# Side-chain replacements in a nanobody against BtuD

The target is the cobalamin import ATP-binding protein BtuD: MIFSLNNASYSYDGKKNVFENISFSLKKGETLCILGPNGIGKSTLIKCIANVFKLKNGTILIGNKNISSMSRTEVAQRIGYVPQADMSVFSFSILDFVLLGRAPHLPFFSSPSEKDIIIAENAIINVGISHLMDRPVTEISGGEKQLALIARALAQEPDILLLDEPTSHLDFGNQVRILNLIDKLSRQGTSVIMSTHYPDHAFMSQKNVAIMLENDFIAQGTAEEVITKENMSLAYGIEVAIDHVSSVKRKVCLPL

The starting nanobody, numbered sequentially like the target: EVQLVESGGGLVQPGGSLRLSCTTSTSDRPIIMDGWYRQAPGKQRELVASIFFGIKIKYADSMKGRFTISRDNARNTVFLEMNNLTTEDTAVYYCNAIPLSGSLELYQYWGQGTQVTVSS

All structures and binding outcomes here are computed predictions, not experimental measurements.

## Phe53Arg + Gln108Glu

This variant ranks lower than the starting design and cannot be placed reliably on the target. In CDR2, Phe53 lies against target Leu99, Ala103, Leu106 and Pro112, while CDR3 Gln108 only grazes target Phe90. Arginine's charge plausibly suits that nonpolar patch poorly, although either replacement could be responsible.

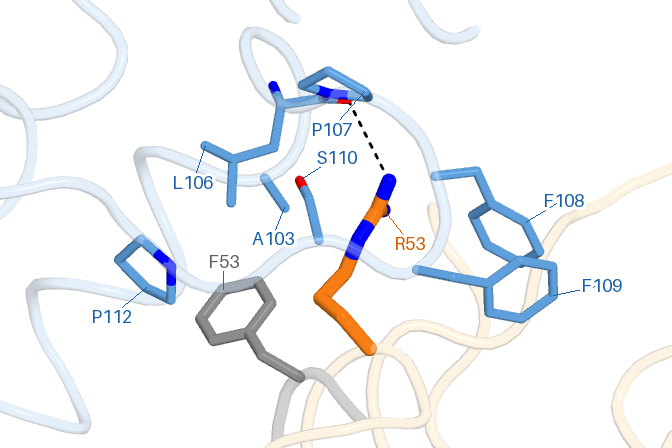
Phe53Arg near target Ala103, Leu106 and Pro112, with the old side chain gray, the new one orange and target residues blue. Throughout, dashed lines are the polar contacts of just the one model drawn; the discussion ignores those that don't recur across predictions.

## Ser50Ala + Phe53Val

These CDR2 replacements rank about level with the starting design, which is kept. Ala50, like serine, only brushes target Phe92. The smaller Val53 retains target Leu106 and Pro112 but loses Leu99 and Ala103. A new contact between binder Leu100 and target Thr73 may compensate.

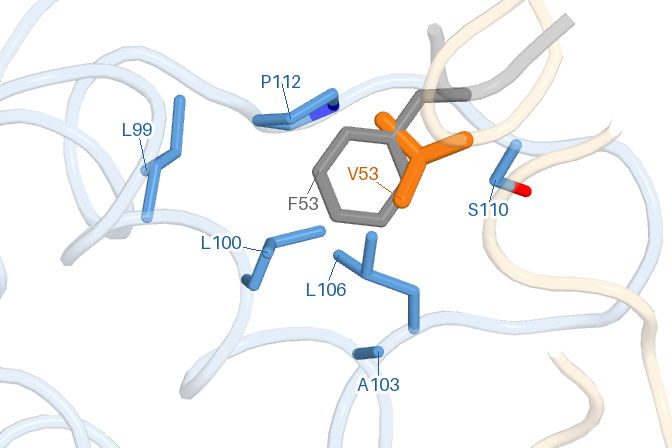
Phe53Val with target Leu99, Ala103, Leu106 and Pro112.

## Phe53Trp + Ser103Leu

The pair ranks higher and becomes the best design so far. Trp53 keeps phenylalanine's contacts, adds target Leu100 and hydrogen-bonds to the backbone of target Ser110, while its own backbone bonds to target Ser111. In CDR3, Leu103 trades serine's contact with target Tyr81 for Val52. The pose shifts, separating binder Arg29 from the like-charged target Arg72 but costing binder Lys58 a hydrogen bond. Both larger side chains may help by covering nonpolar surface.

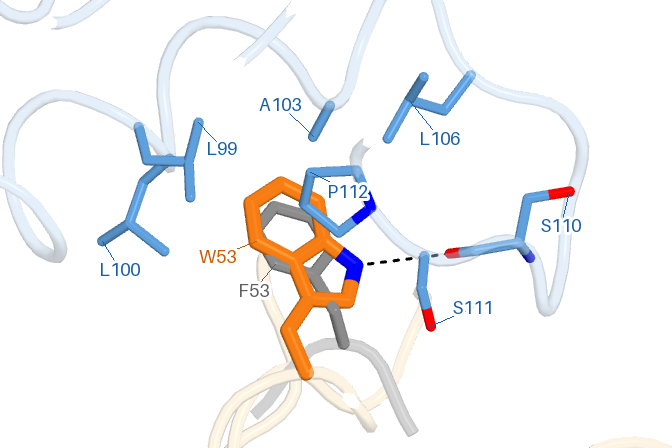
Phe53Trp among target Leu99, Leu100, Ser110, Ser111 and Pro112.

## Asp28Ser + Gly54Ile

This variant ranks lower than the best design so far. CDR1 position 28 skims target Phe108 either way. In CDR2, Ile54 only brushes target residues 109–111, while binder Trp53 loses its bond to target Ser111 and binder Ile55 leaves target Pro112. Glycine may permit a loop shape that isoleucine hinders.

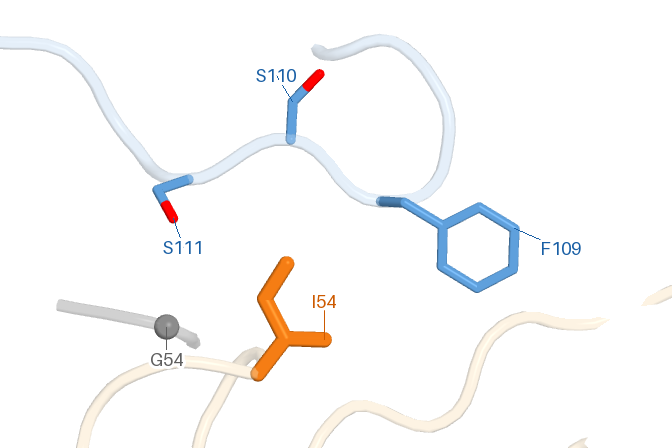
Gly54Ile beside target Phe109, Ser110 and Ser111.

## Met33Lys + Leu104Asp

With these replacements the design ranks far lower, and no dependable binding arrangement emerges. CDR1 Met33 rests on target Phe92. CDR3 Leu104 lies along target Arg152 and Gln156, with a backbone hydrogen bond to the arginine. Both replacements put charge where nonpolar side chains sat, and burying it is probably costly even with Arg152 near the aspartate.

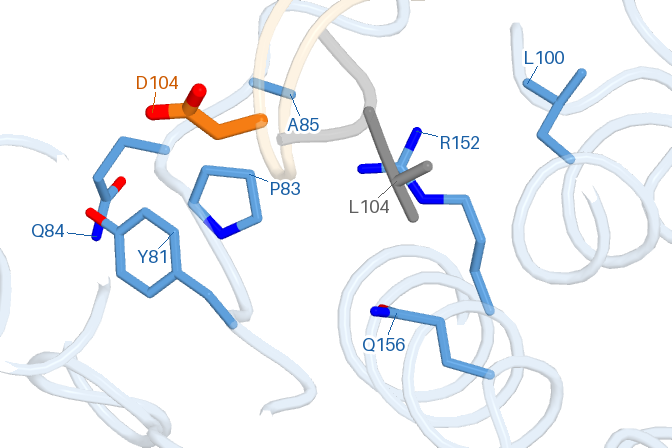
Leu104Asp, laid onto the earlier design's pose, near target Arg152 and Gln156.

## Arg29Leu + Gln108Glu

This combination ranks higher and is carried forward. CDR1 Leu29 grazes target Phe108 as arginine did, and Glu108 keeps glutamine's contact with target Phe90, so the contacts do not explain the gain. The acceptance of Glu108 here points toward Arg53 as the problem in the first variant.

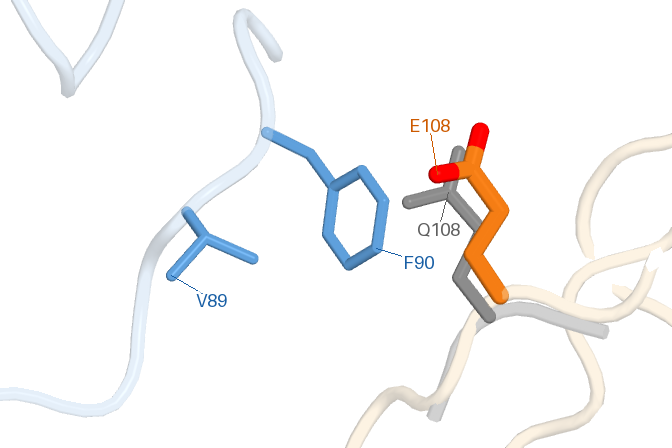
Gln108Glu beside target Val89 and Phe90.

## Pro30Arg + Phe52Leu

The ranking is essentially unchanged, and neither replacement is kept. In CDR1, Arg30 preserves proline's contact with target Phe108 and adds hydrogen bonds to the backbone of target Leu106, Pro107 and Phe108. In CDR2, Leu52 keeps target Phe92 and Asp96 but exchanges Leu100 for Phe90, while binder Trp53 loses target Leu99 and its bond to Ser111. Gains and losses may cancel.

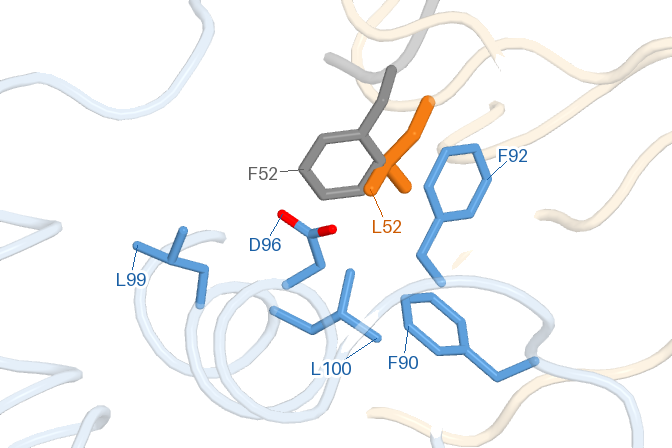
Phe52Leu with target Phe90, Phe92, Asp96 and Leu100.

## Gly54Arg + Leu106Ser

This variant ranks far lower. Arg54 reaches target Phe109 and hydrogen-bonds to its backbone. CDR3 Ser106, however, gives up leucine's contacts with target Phe90, Phe92 and Leu100, lying by Pro83 in a shifted pose. Leaving that hydrophobic cluster probably outweighs the new bond, though losing glycine may also matter.

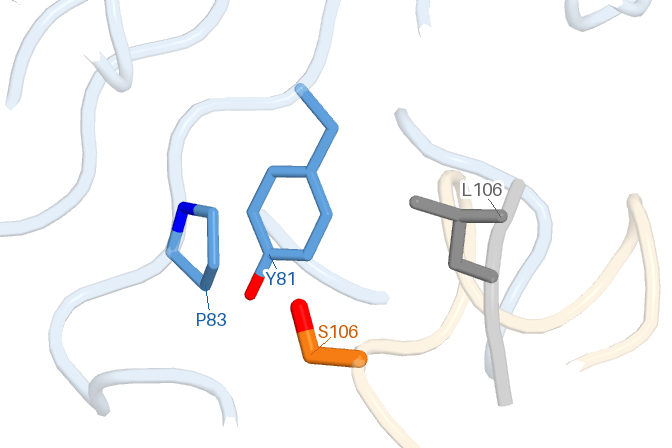
Leu106Ser near target Tyr81 and Pro83, with the old binder laid onto the new pose.

## Met33Tyr + Trp53Phe

Together these rank far below the best design so far. Tyr33 meets target Phe92 just as methionine does. Phe53 loses tryptophan's contact with target Leu106 and the bond to Ser111, and binder Ile55 slides from target Pro112 to Ser111. This is consistent with tryptophan fitting better, but the bulkier Tyr33 may share the cost.

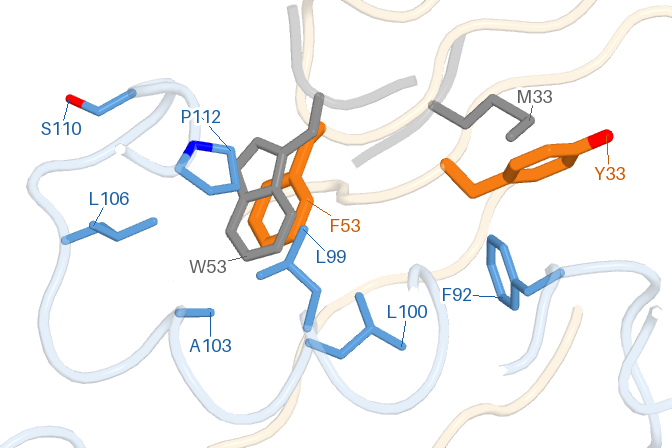
Trp53Phe and Met33Tyr with target Phe92, Leu99, Leu106 and Pro112.

## Ile55Gly + Leu106Phe

The result ranks far lower. In CDR2, Gly55 has no side chain to replace isoleucine against target Pro112. Phe106 keeps target Leu100 and gains Arg152 but leaves Phe90 and Phe92. The pose shifts, and binder Trp53 and Leu104 lose their backbone hydrogen bonds. Hydrophobicity alone may not suffice at position 106 without leucine's shape.

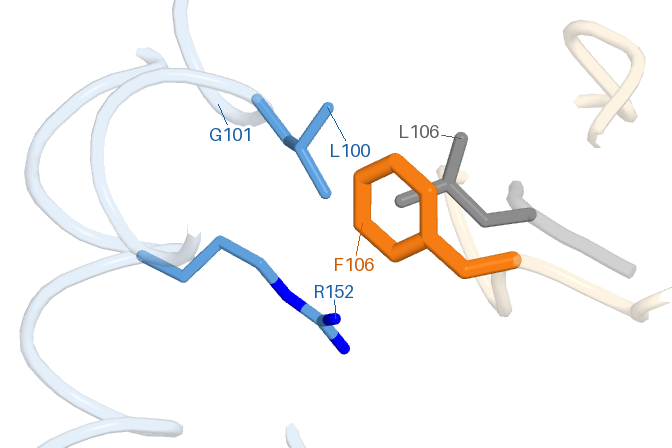
Leu106Phe near target Leu100 and Arg152, with the old binder laid onto the new pose.

## Trp53Tyr + Glu105Asp

This pair ranks far lower. CDR3 position 105 has no lasting target contact with either acid. Tyr53 hydrogen-bonds to the backbone of target Leu99 and Ala103 but loses tryptophan's nonpolar contacts with Leu99 and Leu100. Satisfying its hydroxyl may drive the accompanying shift in pose, in which binder Leu103 leaves target Val52.

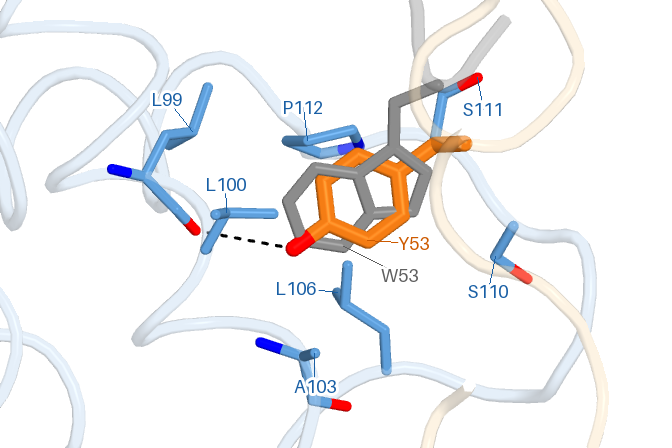
Trp53Tyr among target Leu99, Leu100, Ala103 and Pro112.

## Pro30Arg + Pro99Leu

These replacements rank higher, and both are retained. Arg30 hydrogen-bonds to the backbone of target Ala103, Leu106, Pro107 and Phe108, whose carbonyls suit its guanidinium group. CDR3 position 99 makes no sustained contact before or after, but binder Ile98 gains target Phe92, perhaps because removing proline frees the loop. Since Arg30 brought no gain alongside Leu52, it cannot take sole credit.

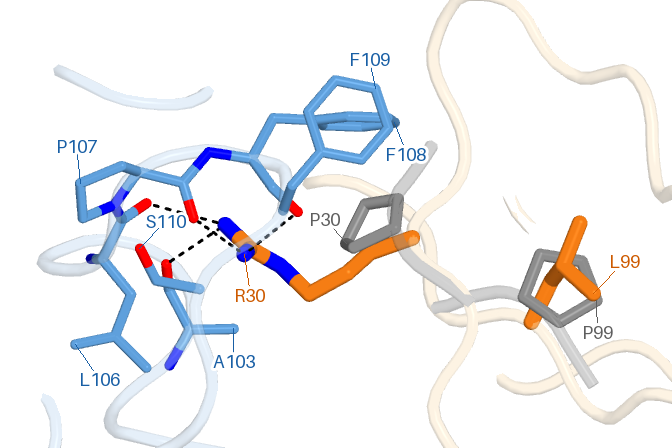
Pro30Arg and Pro99Leu, with target Ala103, Leu106, Pro107 and Phe108.

## Ile55Thr + Leu103Ile

The variant ranks lower than the best design so far. Thr55 loses target Pro112 and merely brushes Ser111, whereas Ile103 keeps target Val52 and adds Tyr81. The smaller, more polar residue at position 55 is the likelier cause.

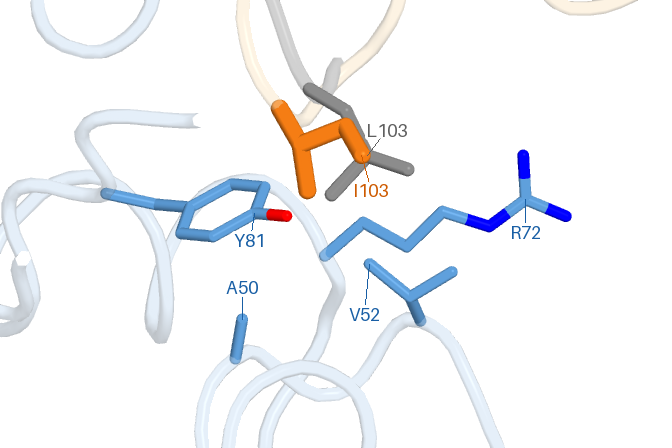
Leu103Ile beside target Val52 and Tyr81.

## Phe52Trp + Leu100Tyr

This combination ranks far lower. Trp52 keeps target Phe92 but loses Asp96 and Leu100. CDR3 Tyr100 contacts target Ala103 and Pro104 instead of target Leu100. The pose shifts, and binder Arg30 loses its bond to target Phe108. One or both rings may be too large for the space.

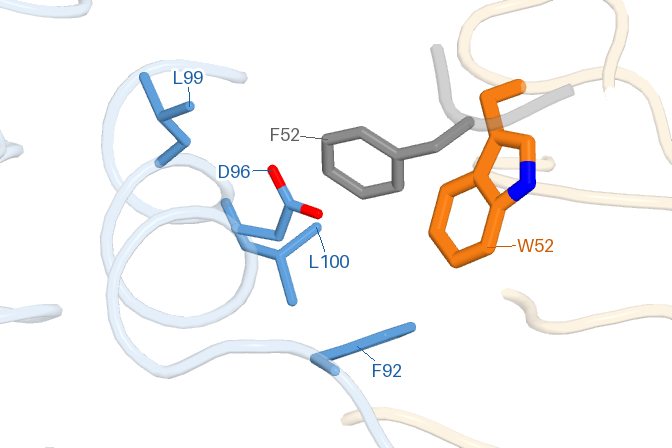
Phe52Trp with target Phe92, Asp96 and Leu100.

## Ile32Leu + Gly102Ser

These replacements rank lower. CDR1 Leu32 keeps isoleucine's contacts with target Phe92 and Leu100, and CDR3 Ser102 rests against target Arg72, which glycine only skims. Nearby, binder Met33 loses target Phe92, binder Phe52 loses target Leu100, and binder Arg30 loses its bond to target Phe108. Small changes in shape seem to unsettle neighboring residues.

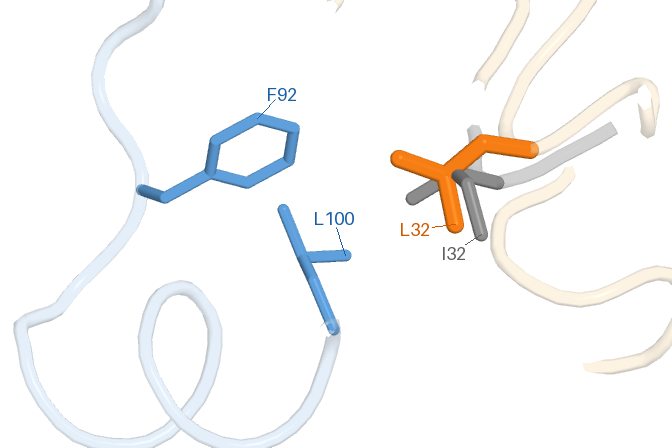
Ile32Leu against target Phe92 and Leu100.

## The final design

The best design overall carries Arg29Leu + Pro30Arg + Phe53Trp + Pro99Leu + Ser103Leu + Gln108Glu. It ranks far higher than the start, and its interface is predicted with confidence.

Its sequence is: EVQLVESGGGLVQPGGSLRLSCTTSTSDLRIIMDGWYRQAPGKQRELVASIFWGIKIKYADSMKGRFTISRDNARNTVFLEMNNLTTEDTAVYYCNAILLSGLLELYEYWGQGTQVTVSS

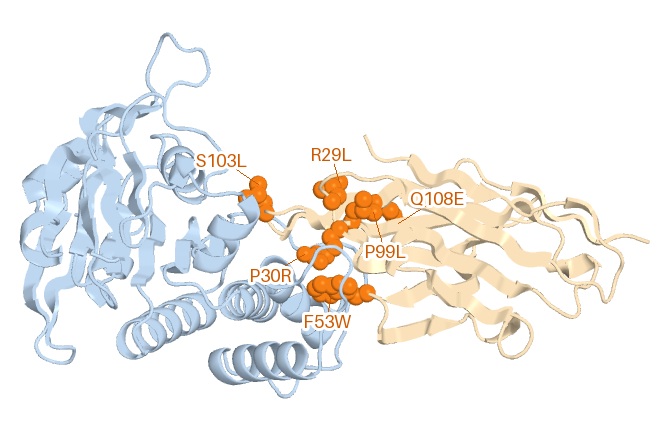
The final complex, with the target pale blue, the binder pale orange and side chains that differ from the start as orange spheres.

## What the target wants from a binder

The predictions favor closely fitted nonpolar side chains over target Phe90, Phe92 and Leu100, supplied by binder Ile32, Met33, Phe52, Ile98, Leu100 and Leu106. At the target's 106–112 loop, they favor tryptophan at binder position 53, isoleucine at 55 and arginine at 30, combining hydrophobic contact with hydrogen bonds to the backbone. Binder Leu103 covers target Val52, and binder Leu104 lies along target Arg152 and Gln156. Binder Lys56 forms a salt bridge with target Asp96, although this position is never varied.

The predictions disfavor variants with charge at binder positions 33, 53 or 104, larger rings at 33, 52, 100 or 106, small residues at 55 or 106, or a replacement for Gly54 or Gly102. Because every variant pairs two replacements, these preferences for individual positions remain inferences.